# Mutating a minibinder against ribosomal protein bS6

The binder covers a face of strands and neighbouring loops on small ribosomal subunit protein bS6 from Candidatus Saccharibacteria, where hydrophobic side chains lie among charged ones. All structures and binding effects here are computed, not measured, and may be mistaken.

Target: MEYELTVLIHPDLESDLEKPLTKVRELIKSTGGTIKNEDVWGKKKLAYRIKKEDFAVYVCFEVELPADAPLKISNTLNITDEVLRYLLVKVDEKERKALAAAKKNAGEDSEEE

Starting binder, 79 residues: GSGVLSRSELLKLEKESRKEVKSPIAKGITYKDATIIYLNFPEEKVAKNRVSFDEFLAGFKKLVAKRKEEYEKALAENQ

Computed backbone of the complex, before any changes:
């Protein structure tokens, strides 16, 4: 099942982003998941302070997860200090088809058909 | 909706908010922005995927207002 996992990384880790990202990658893989894409959105000001931080580094993972992985990922991220917040969004069948079509239209170098 | 937030649900929140606000600035609000809006609600709501349309619309309006202010500030600084 396809998901979008967006994580908010502690801003102090911007200079060493590979450390927290490796933790998230290993978590996804340990639950039987597969990472299809990572997209670093960058450091952004938060609408309100989260865990006393005014900024976060946003990173979006496109993943394929087995049925029991979302709960396991949630439980672990809830106790991961490097991650201020996260959102797990299910890519329903309608949107999966629309995204596949959009990637095809965006060009060959961004798509593996 | 009930249960896990879907991409379709998040896009619907964005689309309906854009229709409600009817601002040229709202046309520049993207799916990435919608995700950011949703993530900036209290942890309890985000963790349980229970941000209502009215709540999302409020966040959408704040983003539109912020971008309008930035645009107006940029115009004032240039003349």
């Amino acid at each position: 099942m396809e998901y979008e996992l967006t994580v908010l990384i502690h801003p102090d880790l911007e200079s060493d982003l590979e450390k927290p990202l490796t933790k998230v990658r290993e978590l996804i893989k340990s639950t039987g998941g597969t990472i299809k894409n990572e997209d670093v959105w960058g450091k952004k000001k938060l609408a309100y302070r989260i865990k006393k931080e005014d900024f976060a580094v946003y990173v979006c993972f496109e993943v394929e997860l087995p049925a029991d992985a979302p709960l396991k990922i949630s439980n672990t991220l809830n106790i991961t200090d490097e991650v201020l917040r996260y959102l797990l969004v299910k890519v329903d069948e309608k949107e999966r088809k629309a995204l596949a079509a959009a990637k095809k239209n965006a060009g060959e170098d961004s798509e593996e058909e | 909706g009930s249960g896990v937030l879907s991409r379709s649900e998040l896009l619907k929140l964005e689309k309906e908010s854009r229709k409600e606000v009817k601002s040229p600035i709202a046309k520049g609000i993207t799916y990435k922005d919608a995700t950011i809006i949703y993530l900036n609600f209290p942890e309890e709501k985000v963790a349980k995927n229970r941000v209502s349309f009215d709540e999302f619309l409020a966040g959408f309006k704040k983003l539109v207002a912020k971008r309008k202010e930035e645009y107006e500030k940029a115009l004032a600084e240039n003349q």

Each trial mutates the template, the best binder so far, and is compared with it. Residues belong to the binder unless marked as the target's.

## 1. Position 41

The first trial puts glutamine in place of Phe41, a loop residue whose backbone hydrogen-bonds to target Tyr48 and Arg85. Predicted affinity improves, and the mutant becomes the template. Gln41 keeps only the Arg85 bond. Elsewhere, Val4 gains contact with target Tyr3 and Leu88, while Arg7 and Leu11 lose their grip on target Glu95. These mixed changes leave the gain unexplained.

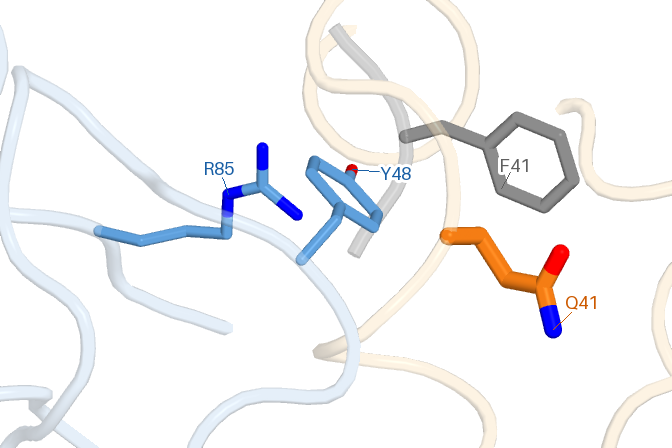
Glutamine in place of Phe41 near target Tyr48 and Arg85, with the old side chain gray, the new one orange and target residues blue. Each close-up shows one of several predicted models, with close polar atoms joined by dashes; the discussion ignores those that don't recur across predictions.

## 2. Positions 8, 31 and 42

Valine goes in place of Ser8, glutamate in place of Tyr31 and methionine in place of Pro42. Helical Tyr31 hydrogen-bonds to target Glu4; the others only graze the target. The mutations severely compromise predicted affinity. No reliable binding arrangement emerges. Repulsion between Glu31 and target Glu4 is plausible, though no mutation is tested alone.

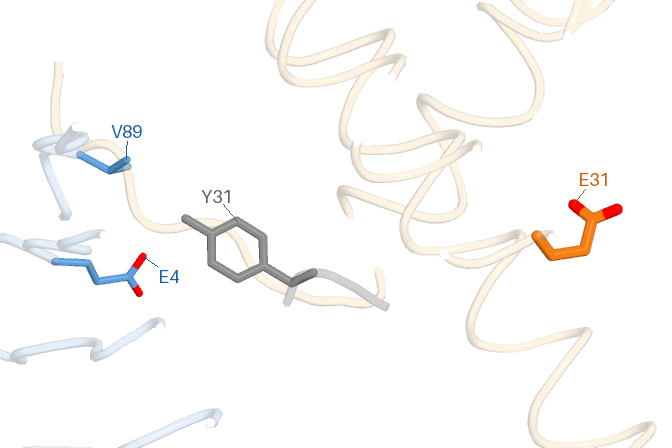
Glutamate in place of Tyr31, laid onto the earlier pose, with target Glu4 and Val89.

## 3. Positions 6 and 27

This trial puts glutamate in place of Ser6, a loop residue brushing target Val89, Lys90 and Glu95, and arginine in place of Lys27, which has no lasting target contact. The mutant looks like a predicted improvement, and both mutations carry forward. Arg7 regains its salt bridge to target Glu95 and meets target Val89. Since Glu6 sits near the like-charged target Asp92 and Arg27 stays off the interface, the benefit may be indirect.

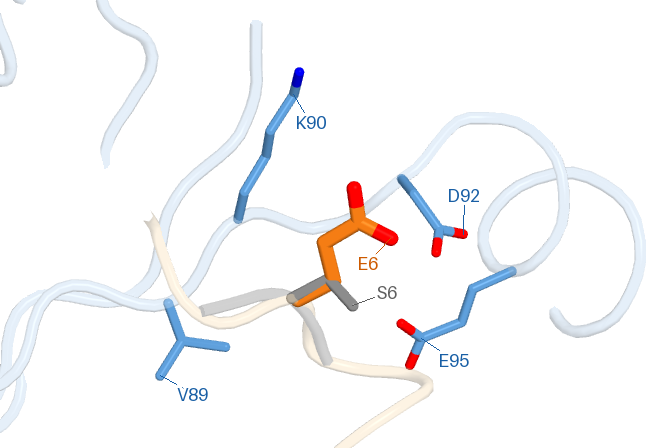
Glutamate in place of Ser6, with target Val89, Lys90, Asp92 and Glu95.

## 4. Positions 4, 7 and 43

Tyrosine goes in place of Val4, phenylalanine in place of Arg7 and proline in place of Glu43. Arg7, in the first helix, forms salt bridges with target Glu4 and Glu95 and a backbone bond with target Lys90; the others touch lightly. Predicted affinity falls sharply. The binder shifts, Tyr4 and Phe7 find no stable partners, and Pro43 meets target Tyr48. Losing the positive charge between acidic residues is a likely contributor.

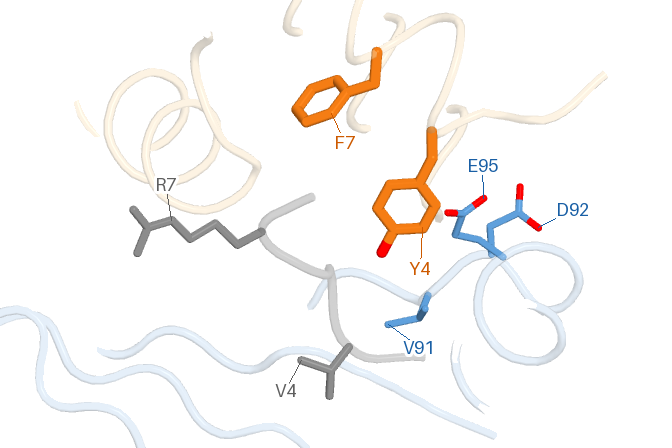
Phenylalanine in place of Arg7 and tyrosine in place of Val4, with the old binder laid onto the new pose near target Val91, Asp92 and Glu95.

## 5. Positions 14, 15 and 52

The mutations are tryptophan in place of Glu14, arginine in place of Lys15 and threonine in place of Ser52. None of the old residues holds a target contact. Together the mutations boost predicted affinity, and all enter the template. The new residues also stay clear, but Leu5 gains a backbone bond with target Leu88, and Glu6 meets target Lys90. Changes in the first helix may help seat the preceding loop.

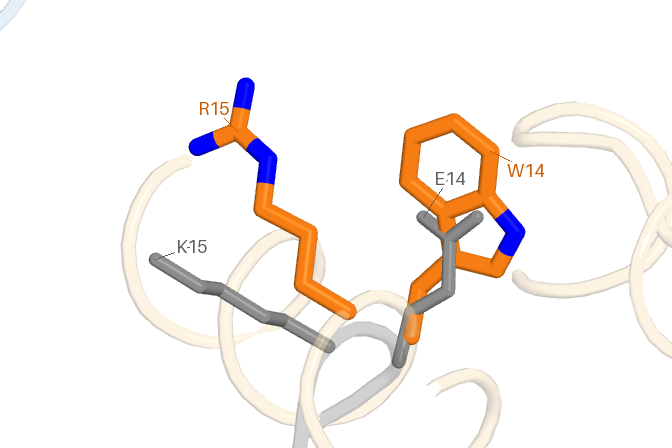
Tryptophan in place of Glu14 and arginine in place of Lys15, with no target residue close enough to draw.

## 6. Position 42

Phenylalanine goes in place of Pro42, a loop residue grazing target Arg85. In the prediction, this looks like a large step backward. Phe42 lies against Arg85, and the backbone bond from Gln41 gives way to bonds from residues 42 and 43. Proline's rigidity may preserve a loop shape worth more than the added contacts.

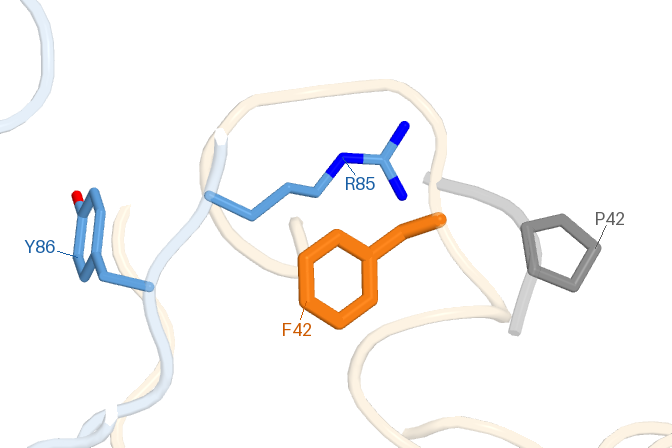
Phenylalanine in place of Pro42, with target Arg85 and Tyr86.

## 7. Positions 8 and 31

This trial pairs valine in place of Ser8, which brushes target Glu95, with tryptophan in place of Tyr31, which rests against and hydrogen-bonds to target Glu4. Predicted affinity is greatly reduced. Trp31 keeps a hydrogen bond but loses the close fit, while Val8 engages Glu95. The larger ring may fit poorly, or valine may weaken the start of the first helix.

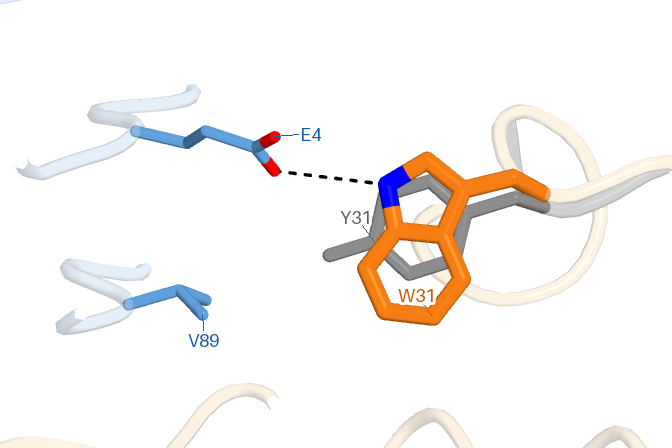
Tryptophan in place of Tyr31, with target Glu4 and Val89.

## 8. Positions 8, 35 and 36

Asparagine goes in place of Ser8, near target Glu95, and tyrosine in place of both Thr35 and Ile36. In the third helix, Thr35 touches target Thr6 and Trp41, and Ile36 touches target Trp41, Lys44 and Tyr58. The mutations heavily compromise predicted affinity. Asn8 engages Glu95 and both tyrosines find hydrogen bonds, but Tyr35 loses Thr6, Tyr36 loses Trp41 and Lys44, and Leu5 loses its bond to target Leu88. The rings may be too bulky here.

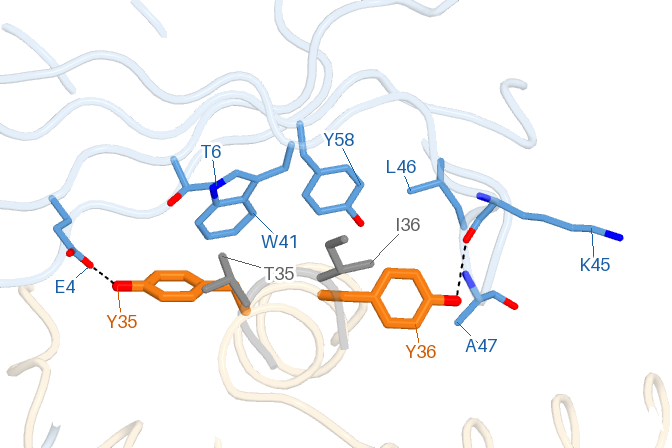
Tyrosine in place of Thr35 and Ile36, with target Glu4, Thr6, Trp41, Lys45, Ala47 and Tyr58.

## 9. Positions 11 and 36

Methionine goes in place of Leu11, which skims target Glu95, and valine in place of Ile36, which meets target Trp41, Lys44 and Tyr58. The mutant looks like a wash in the prediction, so the template stays. Met11 reaches target Glu113, and Val36 keeps isoleucine's partners, suggesting that a smaller branched side chain suffices.

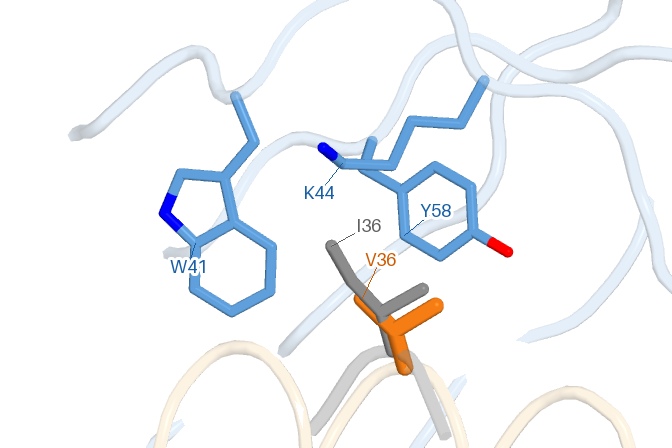
Valine in place of Ile36, with target Trp41, Lys44 and Tyr58.

## 10. Positions 39 and 62

This trial puts phenylalanine in place of Leu39 and isoleucine in place of Lys62. Leu39 nestles among target Thr6, Leu8, Tyr58, Arg85, Tyr86 and Leu87, whereas Lys62 grazes target Tyr48. Predicted affinity drops steeply. Phe39 keeps the same neighbours, Ile62 disengages, and Thr35 loses target Thr6. The ring may crowd a leucine-sized site, though Ile62 could also contribute.

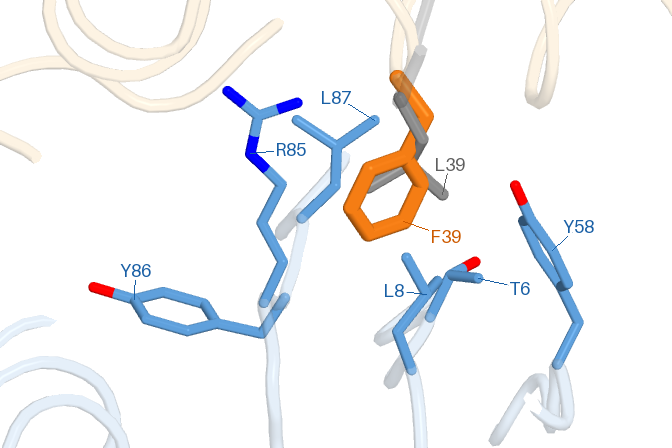
Phenylalanine in place of Leu39, with target Thr6, Leu8, Tyr58, Arg85, Tyr86 and Leu87.

## 11. Positions 4, 6 and 41

Leucine goes in place of both Val4 and Glu6, and glutamate in place of Gln41. Val4 touches target Tyr3, Leu88 and Lys90, Glu6 touches that lysine, and Gln41 bonds to target Arg85. The mutations leave predicted affinity about level and are not kept. Leu4 trades Lys90 for target Pro70, Leu6 retains Lys90, and the Glu41 backbone adds a bond to target Tyr48. Leu5 loses its bond to target Leu88, so gains and losses may cancel.

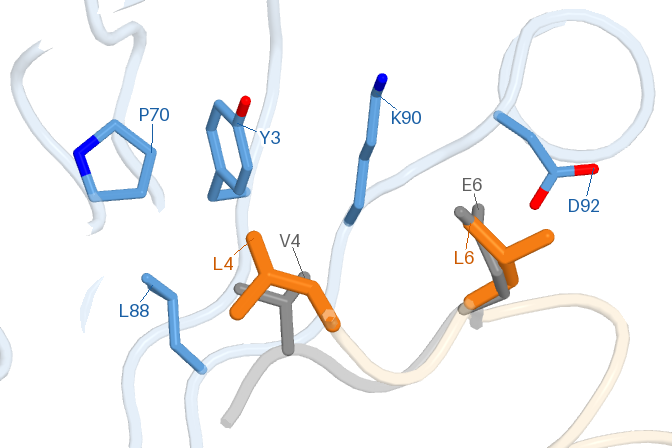
Leucine in place of Val4 and Glu6, with target Tyr3, Pro70, Leu88, Lys90 and Asp92.

## 12. Position 6

Aspartate goes in place of Glu6, which lies against target Lys90 and near target Asp92. This looks like a predicted tie, and the template stands. The shorter Asp6 only skims Lys90, suggesting that the contact matters little.

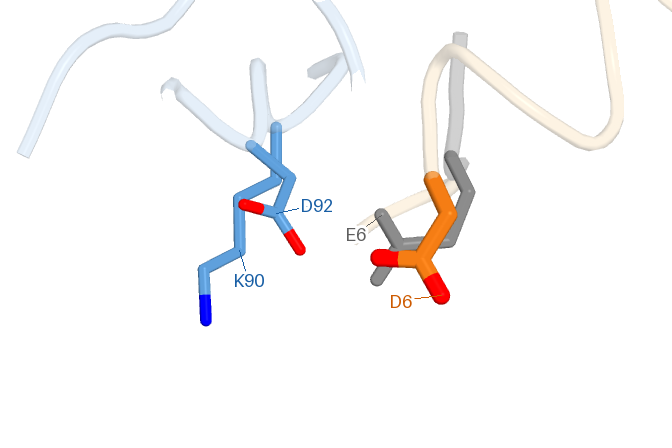
Aspartate in place of Glu6, with target Lys90 and Asp92.

## 13. Position 43

Lysine goes in place of Glu43, a fourth-helix residue lightly touching target Arg85. Predicted affinity is reduced. The contact remains light, so the likely cause is electrostatic, with a positive charge now beside the arginine.

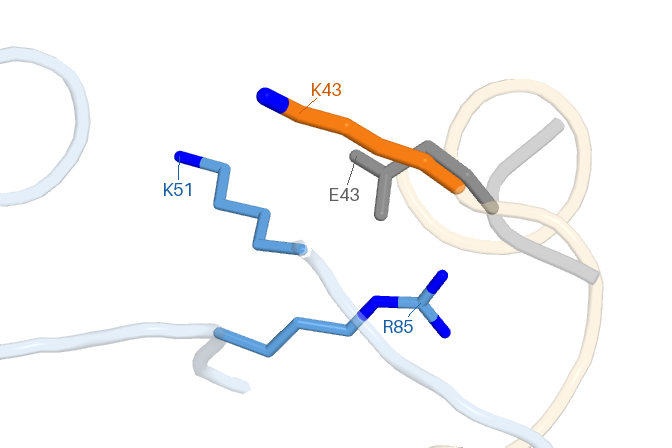
Lysine in place of Glu43, with target Lys51 and Arg85.

## 14. Positions 5 and 36

This trial puts aspartate in place of Leu5 and alanine in place of Ile36. Leu5 covers target Leu87 and Val89 and pairs its backbone with target Leu88 and Lys90; Ile36 meets target Trp41, Lys44 and Tyr58. The mutations badly compromise predicted affinity. Asp5 retains only the Lys90 bond, and Ala36 only the Tyr58 contact. Lost hydrophobic burial at either site could be responsible.

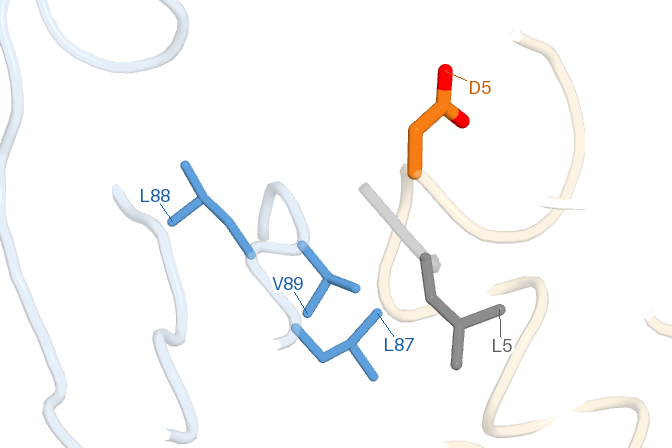
Aspartate in place of Leu5, with target Leu87, Leu88 and Val89.

## 15. Positions 6 and 62

Glutamine goes in place of Glu6, beside target Lys90 and Asp92, and arginine in place of Lys62, at the fringe of target Tyr48. The prediction suggests a wash, and neither is kept. Gln6 retains Lys90, and Arg62 brushes target Ala47. Removing the like charge near Asp92 brings no evident benefit.

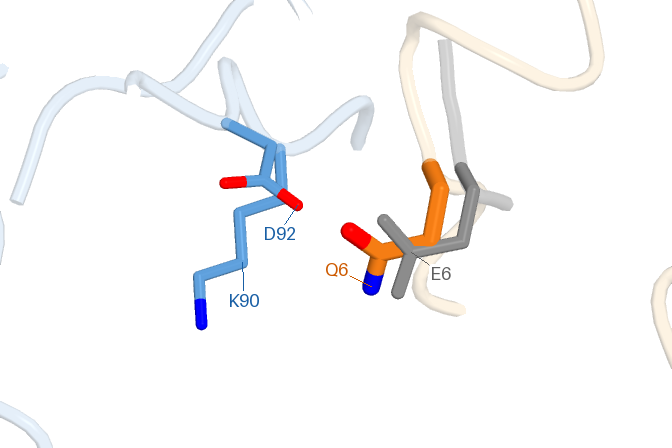
Glutamine in place of Glu6, with target Lys90 and Asp92.

## 16. Position 6

Alanine goes in place of Glu6, the neighbour of target Lys90 and Asp92. Predicted affinity is essentially unchanged, and the template stays. Ala6 only grazes target Val89 and Lys90, again implying that this side chain contributes little.

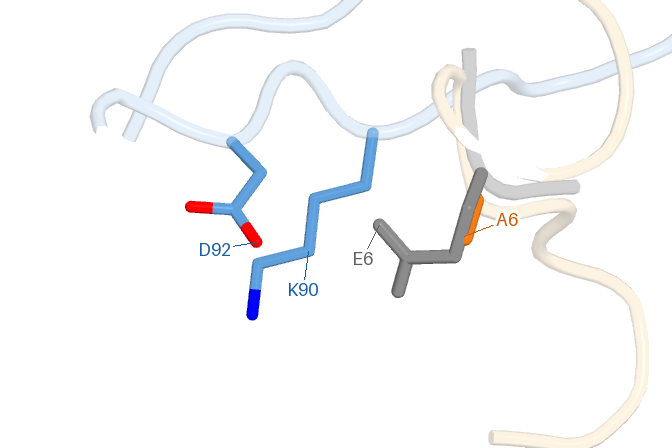
Alanine in place of Glu6, with target Lys90 and Asp92.

## The final design

The best design is the template from trial 5, carrying Glu6, Trp14, Arg15, Arg27, Gln41 and Thr52. It is predicted to bind far better than the start, with a confidently modelled interface.

Final binder: GSGVLERSELLKLWRESRKEVKSPIARGITYKDATIIYLNQPEEKVAKNRVTFDEFLAGFKKLVAKRKEEYEKALAENQ

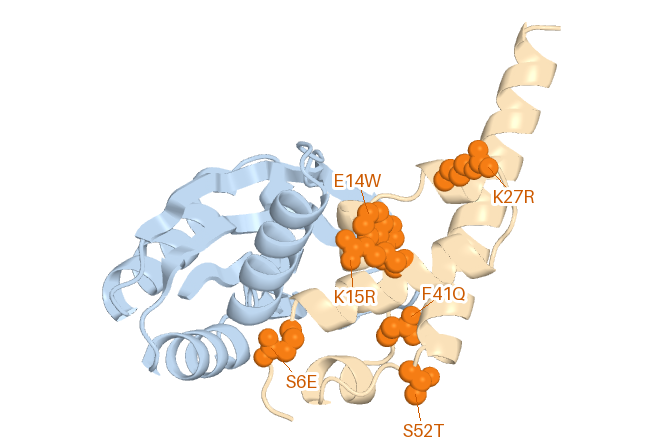
The final complex, with the target pale blue, the binder pale orange and side chains that differ from the start as orange spheres.

## What the target wants

The predictions favor hydrophobic Leu5 over target Leu87 and Val89, its backbone paired with the strand, and positive Arg7 between target Glu4 and Glu95. Along the third helix, they favor Tyr31 bonding to target Glu4, compact Thr35 and isoleucine or valine at 36 against target Trp41, and leucine at 39. Tyr38 against target Leu87 and Asn40 bonding to target Ala47 and Tyr58 complete this face, but are untested. Much of this evidence comes from combined mutations.

Single mutations favor glutamine over phenylalanine at 41, proline over phenylalanine at 42, and glutamate over lysine at 43, all near target Arg85. Position 6 tolerates varied side chains. The predictions discourage larger rings at 31, 35, 36 and 39, and stripping hydrophobic bulk from 5 and 36. Replacing Ser8 also warrants caution, since every variant doing so fares far worse, though always alongside other mutations.